Biochemist: The target is a translation initiation factor from the FCB group, possibly a single domain.

Target sequence: MSKRQSTGEGWSLTTEDFEEPDDEVVSRPPEDQHIRIRKEKRKKGKVVTIVGDVILAKPDMKDLARALRDALGVGGTAREEFIELQGDCQDRARAWLEKNGWRLR

Starting antibody Fv, numbered sequentially along each chain: VH: QVQLVQSGAEVKKPGASVKVSCKASGYIFKFSPITWVRQAPGQGLEWMGWIYPIDGKTNYAQRLQGRVTMTTDTSTSTAYMELRSLRSDDTAVYYCARIVRIIARGNIAYLDPWGQGTLVTVSS VL: DIQMTQSPSSLSASVGDRVTITCRASQSISKYLNWYQQKPGKAPKLLISAASILQSGVPSRFSGSGSGTDFTLTISSLQPDDFATYYCQQYNSDPFTFGQGTKLEIK

The predicted pose of the binder on its target:
């Protein structure tokens, strides 16, 4: 008798035994993120947009930052756990991320 | 412009293997899964499986388990599908397609774009 | 696996006709169903996602409805460009299965 299923539950490829994991962040897929977008004031009245709580390895974080800079036409920098974008582009960043499959908080 | 461009048509004998490539451009390759779908002449669409380039996770159709392997090369933004132990009923057009997911708008998922298709003919 | 059954398997219709194609899932898939159009020699093209959301660039004569197990694609007034094969696809759970297709031919 064939087995119906497939919620994805039995298909995990997780490896156990992480008693001494390295310091590298393992990227989560866009749909498994809980990204928080906020505005921050900086010196001289400047404003930045923070795309925070991003769980991506460093190369993947740089790729996302590049995509956001290109799509929004703003400057920005990838940091270890967030992306900083110049100016107040919260709404545009949210719209782009949602359109491209990123889960937001 | 998001595009998926597939390798050219192939003619194979029963028992051989075939490996079809699918080169992506216009989006960040590792952030979307790639699915493979085949269509035998005059027939409907048959889902084969998917691979997520970000972590290499795969999910294969049960009837193809043991004969199919999907891989990616993120440095070239290319997905591959290999089908082994070919039979005449594996003759089909093989498509790759990007899975688009949009969770914030009610858990939408669909295939867009599709590659142009790769005809694989298996005959003696 | 969730089996998707389309009706009819084929039909003939004239330009201007209203056409209805149905898709039934073997178990509830909520509204997690897509419709694709395929013309000979070409890859399928997405028409409708999530049972009823029209993809950008798709003419408004196309509409989709349904939830649970029974779904409908409607073309309100057929045009010559609409003669093709139509597929539903569920994405409620892996594997993301397709219906067997409905071929729409000119009468």
């Amino acid at each position: 008798m064939s087995k119906r299923q497939s919620t994805g539950e039995g298909w995990s490829l997780t490896t156990e035994d992480f008693e001494e994991p390295d310091d590298e962040v393992v990227s989560r897929p866009p749909e498994d993120q809980h990204i928080r977008i906020r505005k921050e004031k900086r010196k001289k009245g400047k404003v930045v947009t923070i795309v925070g709580d991003v769980i991506l390895a460093k190369p993947d974080m740089k790729d996302l930052a590049r995509a956001l800079r290109d799509a929004l036409g703003v400057g920005g920098t990838a940091r270890e756990e967030f992306i900083e974008l110049q100016g107040d582009c919260q709404d545009r960043a949210r719209a782009w991320l949602e359109k491209n499959g990123w889960r937001l908080r | 412009q998001v595009q998926l461009v597939q390798s050219g048509a192939e003619v194979k004998k029963p028992g051989a293997s075939v490996k079809v490539s699918c080169k992506a451009s216009g989006y960040i390759f590792k952030f979307s899964p790639i699915t493979w779908v085949r269509q035998a002449p005059g027939q409907g669409l048959e889902w084969m499986g998917w691979i997520y380039p970000i972590d290499g996770k795969t999910n294969y159709a049960q009837r193809l388990q043991g004969r199919v392997t999907m891989t990616t090369d993120t440095s070239t933004s290319t997905a591959y599908m290999e089908l082994r132990s070919l039979r005449s009923d594996d003759t089909a057009v093989y498509y790759c397609a990007r899975i688009v997911r949009i969770i914030a708008r009610g858990n939408i998922a669909y295939l867009d774009p599709w590659g142009q298709g790769t005809l694989v003919t298996v005959s003696s | 696996d969730i089996q998707m059954t389309q009706s009819p398997s084929s039909l003939s219709a004239s330009v201007g006709d209203r056409v209805t194609i149905t898709c039934r899932a073997s178990q509830s898939i909520s509204k997690y169903l897509n419709w694709y159009q395929q013309k000979p020699g070409k890859a399928p093209k997405l028409l409708i996602s999530a049972a009823s959301i029209l993809q950008s660039g798709v003419p408004s004569r196309f509409s989709g409805s349904g939830s649970g197990t029974d779904f409908t694609l409607t073309i309100s007034s057929l045009q010559p460009d609409d003669f093709a094969t139509y597929y539903c696809q569920q994405y409620n759970s892996d594997p993301f299965t397709f219906g067997q297709g409905t071929k729409l031919e000119i009468k």

Structural biologist: All structures here are computed, and every effect on binding reflects how a prediction model rates the interface, not a measurement.

Biochemist: What does light-chain F96W do?

Structural biologist: It is predicted to diminish binding sharply. F96, in CDR-L3, has no stable target contact, yet with tryptophan the complex cannot be placed reliably. The larger ring may disturb neighboring loops.

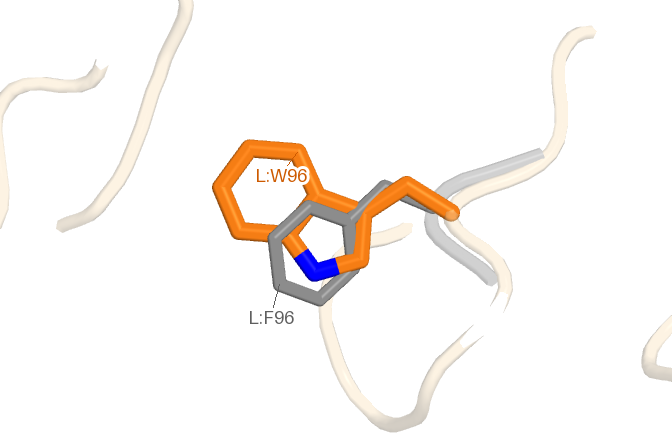
Light-chain F96W on the parent pose, with the old side chain gray and the new orange; target residues, blue in these close-ups, are too distant to appear. Only one of the repeated predictions is pictured each time, with dashes for its possible hydrogen bonds; a bond that most other predictions lack is treated as absent in the text.

Biochemist: And heavy-chain F31R?

Structural biologist: It is inferior by the score. F31, in CDR-H1, nestles against target P30, L56, D60, L64 and W102. Arginine leaves the pose uncertain, probably because this largely hydrophobic patch accommodates charge poorly.

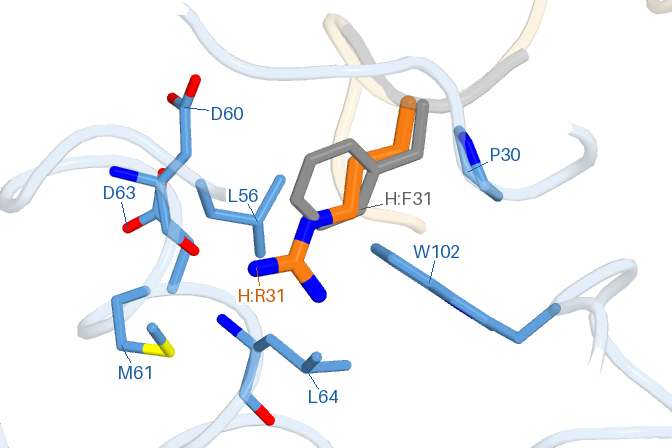
Heavy-chain F31R on the parent pose, near target P30, L56, D60, L64 and W102.

Biochemist: What about heavy-chain N59Y, I103H and A104R with light-chain P95H?

Structural biologist: The combination is predicted to be damaging. In CDR-H3, I103 rests on target E31 and A104 on target E98, while the other mutated residues make no lasting contact. No dependable pose emerges, and no single mutation can be blamed.

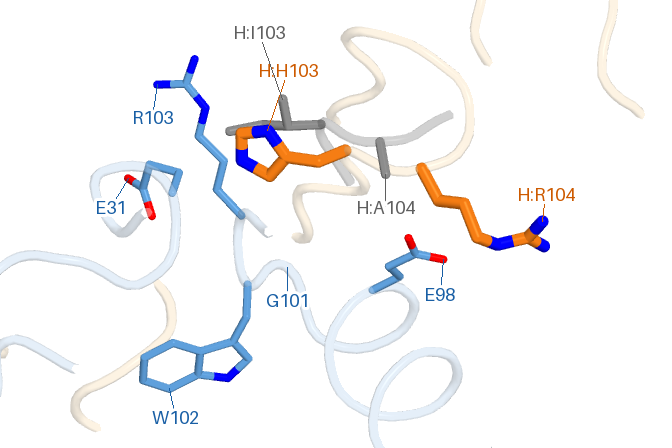
Heavy-chain I103H and A104R on the parent pose, near target E31, E98 and R103.

Biochemist: How does heavy-chain F31K fare?

Structural biologist: It is predicted to diminish binding. Lysine could in principle pair with target D60, but the docking becomes uncertain. As with arginine, a flexible cation seems a poor substitute for the ring's nonpolar packing.

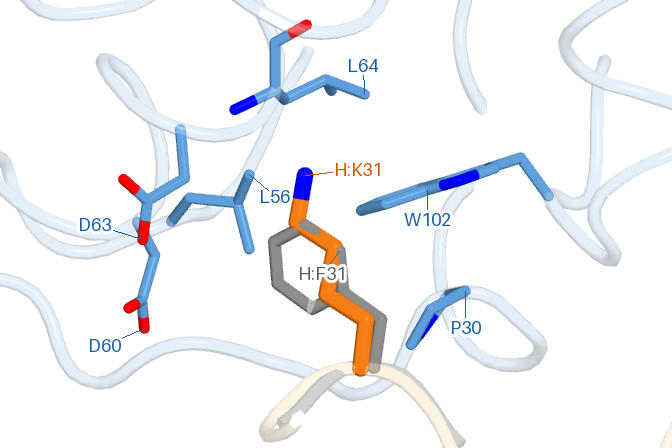
Heavy-chain F31K on the parent pose, near target L56, D60, L64 and W102.

Biochemist: And heavy-chain F31Y?

Structural biologist: By the score it is far inferior, with no trustworthy pose. Tyrosine adds only a hydroxyl, which may be too polar or bulky for the patch around target L56, L64 and W102.

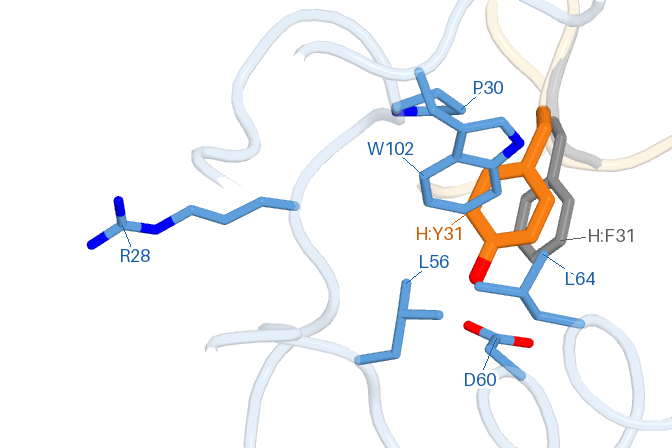
Heavy-chain F31Y on the parent pose, near target P30, L56, L64 and W102.

Biochemist: What happens with heavy-chain K57E?

Structural biologist: It is predicted to be damaging. K57, in CDR-H2, only grazes target L13, so its contacts do not explain why reversing the charge leaves the pose unresolved.

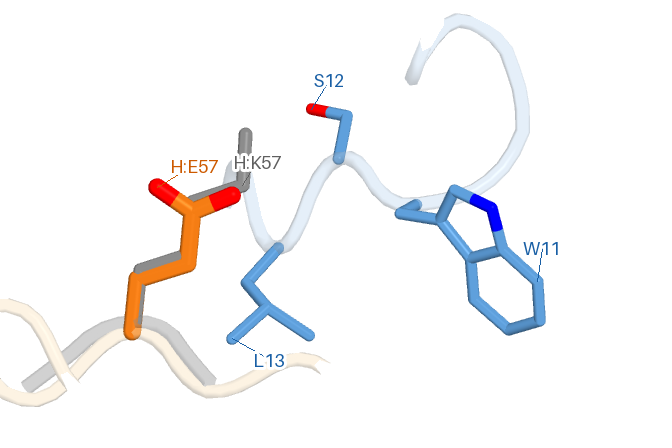
Heavy-chain K57E on the parent pose, near target W11, S12 and L13.

Biochemist: What of heavy-chain K30Y?

Structural biologist: This is predicted to diminish binding greatly. K30, in CDR-H1, lies against target D60 and forms a salt bridge with it. Tyrosine cannot supply that charge, which plausibly explains why the model no longer settles on a placement.

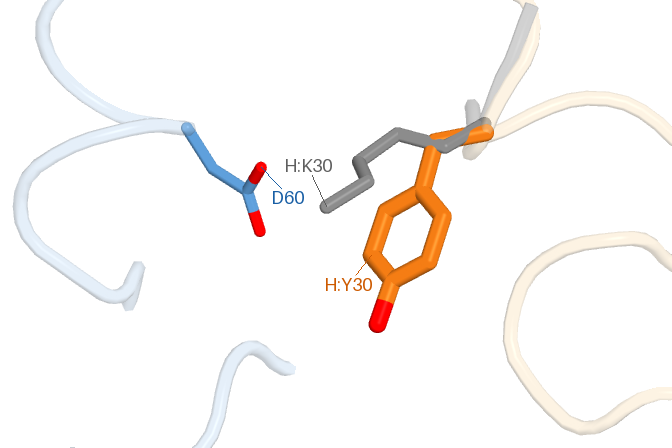
Heavy-chain K30Y with target D60.

Biochemist: And light-chain S93I?

Structural biologist: The variant is inferior by the score. S93, in CDR-L3, merely brushes target S6. Isoleucine yields no reliable pose, and such a faint original contact offers little explanation.

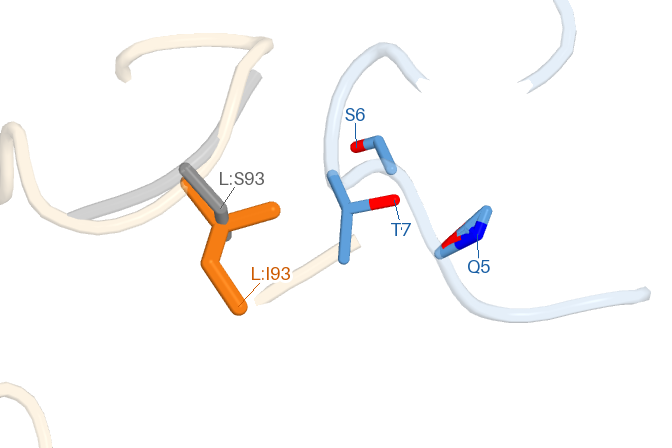
Light-chain S93I on the parent pose, near target Q5, S6 and T7.

Biochemist: How about heavy-chain F31L?

Structural biologist: It is predicted to be severely damaging, and the pose becomes doubtful. Leucine is hydrophobic but smaller and branched. Together with the other substitutions here, this suggests that the patch from target P30 to W102 needs a flat, nonpolar ring.

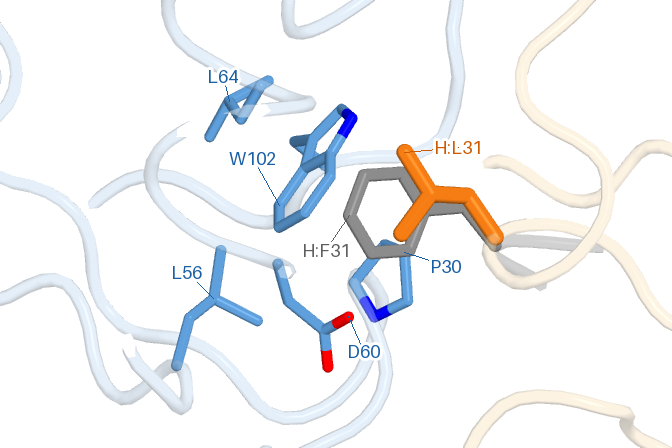
Heavy-chain F31L on the parent pose, near target P30, L56, L64 and W102.

Biochemist: And light-chain S93R?

Structural biologist: It is predicted to diminish binding, with no firm placement replacing the parent's light touch on target S6. Since isoleucine also loses ground, the loop may prefer a small residue. The starting design remains the parent sequence.

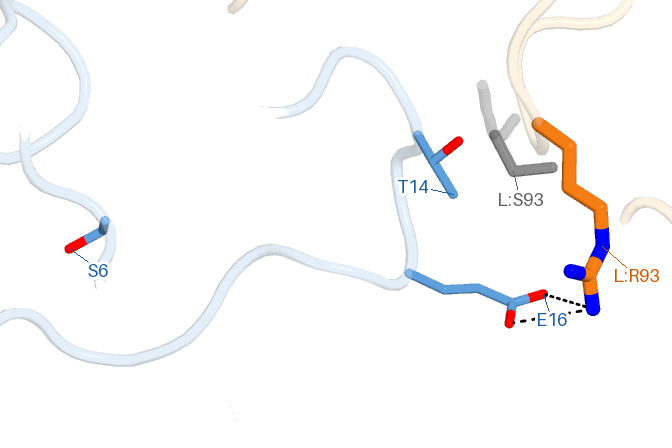
Light-chain S93R with target S6, T14 and E16.

Biochemist: What about heavy-chain I103P with R105E?

Structural biologist: The pair is predicted to boost binding greatly and becomes the parent sequence. Where isoleucine met only target E31, proline also reaches target G101 and R103, and heavy-chain R101 now leans on E31. Meanwhile, heavy-chain position 105 gives up its salt bridge to target E98 and has no stable contact. Proline may stiffen CDR-H3 into a better-fitting shape, but neither mutation is tested alone.

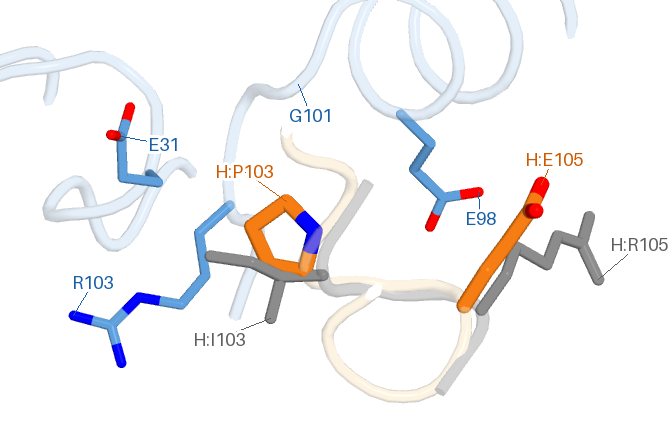
Heavy-chain I103P and R105E with target E31, E98, G101 and R103.

Biochemist: How do heavy-chain I28M, F31W, I54T and R101Q fare together?

Structural biologist: They are far inferior to the new parent by the score, and the docking is unreliable. In the parent, I28 lies on target D63 and A67, I54 on target S27 and P29, and R101 on target E31. Tryptophan may overfill the F31 site, though any of these mutations could contribute.

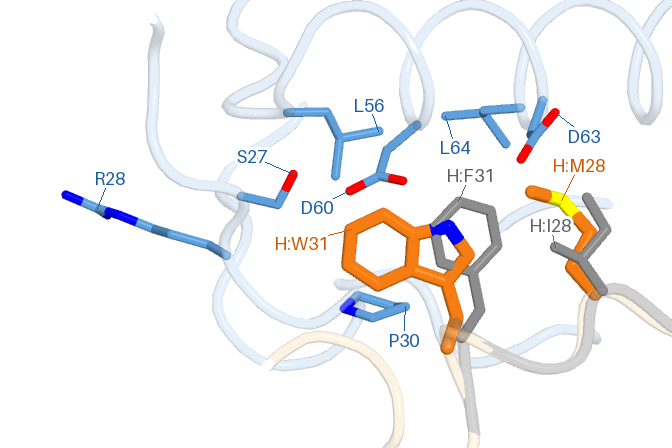
Heavy-chain F31W and I28M on the parent pose, near target P30, L56, D60, D63 and L64.

Biochemist: And heavy-chain F31L, Y52D, R101Q and P103N?

Structural biologist: This set is predicted to be highly damaging, leaving no credible pose. Y52, in CDR-H2, normally packs against target P29 and E31 and hydrogen-bonds to E31, which aspartate could repel. R101 and P103 also contact that glutamate, and F31L is already unfavorable alone, so the cause cannot be isolated.

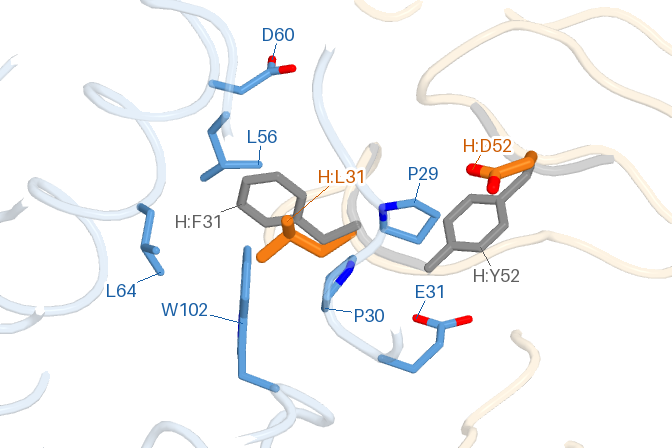
Heavy-chain F31L and Y52D on the parent pose, near target P29, P30, E31 and W102.

Biochemist: What about heavy-chain F31Y, Y52F, R101K and I102M?

Structural biologist: They are predicted to diminish binding sharply, and the antibody docks differently. Y31 meets target P29 and P30 and hydrogen-bonds to D60, but loses the packing against L56, L64 and W102. F52, lacking the hydroxyl, holds no lasting contact. K101 forms a salt bridge with target E31, and M102 rests on target E98, which isoleucine only skimmed. These gains apparently cannot offset the lost aromatic packing.

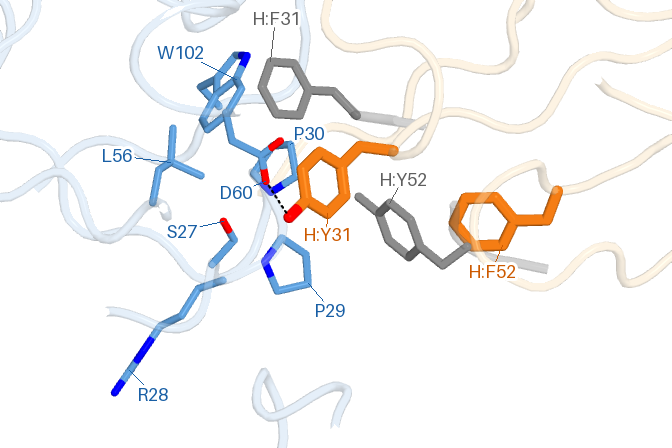
Heavy-chain F31Y and Y52F with target P29, P30, L56, D60 and W102.

Biochemist: And heavy-chain I28K, Y52W, I54V and I102W?

Structural biologist: By the score this variant is much inferior, and its placement is uncertain. It alters the side chains covering target S27, P29, E31, D63 and A67, and puts a large ring where I102 skims target E98, K99 and G101. A poorer steric fit is plausible, but the individual effects are unknown.

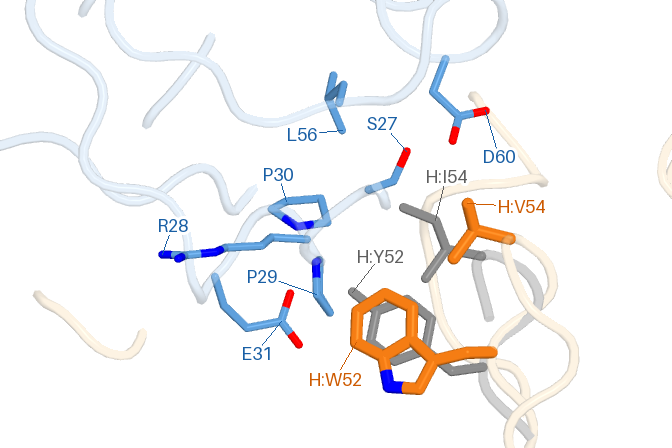
Heavy-chain Y52W and I54V on the parent pose, near target S27, P29 and E31.

Biochemist: What do heavy-chain D55N, I99T and V100R do with light-chain N92Y?

Structural biologist: They are predicted to be advantageous, and all are carried into the parent sequence. None of the original residues has a stable target contact. Now heavy-chain R100 hydrogen-bonds to the backbone of target K99 and heavy-chain N55 grazes target P29, while heavy-chain T99 and light-chain Y92 still make no lasting contact. Arginine's reach may help anchor CDR-H3, although the credit belongs to the set.

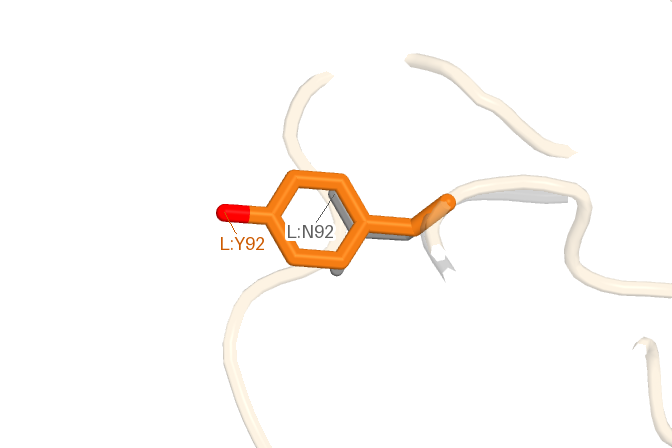
Light-chain N92Y, with no target residue near enough to be drawn.

Biochemist: And heavy-chain K30R?

Structural biologist: It is superior by the score and is kept. In the parent, lysine forms salt bridges with target D60 and D63. Arginine retains the packing and salt bridge with D60 alone, and the pose shifts. Its broad guanidinium group may suit that arrangement, but the contacts do not clearly explain the gain.

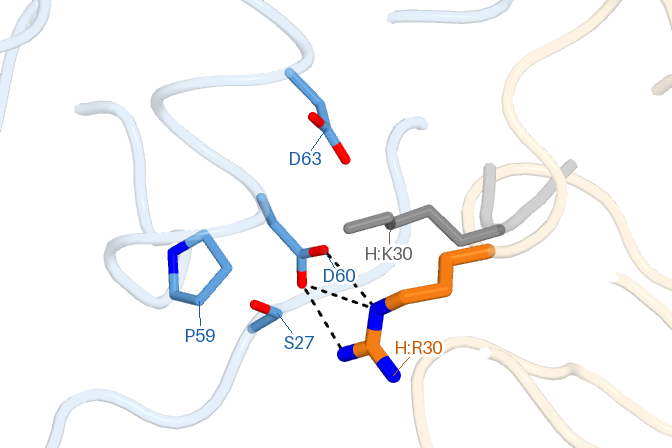
Heavy-chain K30R with target S27, P59, D60 and D63.

Biochemist: Which design is best overall?

Structural biologist: The one combining heavy-chain K30R, D55N, I99T, V100R, I103P and R105E with light-chain N92Y. It is far superior to the start by the score, with a confidently predicted interface.

Final sequence: VH: QVQLVQSGAEVKKPGASVKVSCKASGYIFRFSPITWVRQAPGQGLEWMGWIYPINGKTNYAQRLQGRVTMTTDTSTSTAYMELRSLRSDDTAVYYCARTRRIPAEGNIAYLDPWGQGTLVTVSS VL: DIQMTQSPSSLSASVGDRVTITCRASQSISKYLNWYQQKPGKAPKLLISAASILQSGVPSRFSGSGSGTDFTLTISSLQPDDFATYYCQQYYSDPFTFGQGTKLEIK

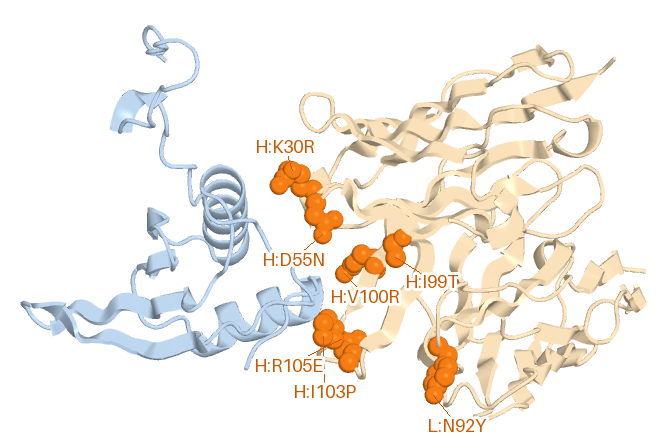
The final complex, with the target pale blue, the binder pale orange and the side chains that differ from the start as orange spheres.

Biochemist: What does this target want from a binder?

Structural biologist: The predictions favor an interface carried by the heavy chain. Position 31 wants phenylalanine against target P30, L56, L64 and W102, and position 30 wants a positive charge for target D60, preferably arginine.

Other preferences rest on grouped mutations and are less certain. Heavy-chain Y52 offers a ring to target P29 and a hydrogen bond to target E31, while heavy-chain I28 and I54 supply aliphatic packing on target D63 and on S27 and P29, respectively. In CDR-H3, R100 reaches the backbone of target K99, R101 forms a salt bridge with target E31, and compact P103 and A104 fit against target G101 and E98.

The predictions argue against replacing heavy-chain F31, even conservatively, losing the charge at heavy-chain 30, reversing it at heavy-chain 57, or enlarging light-chain S93 or F96.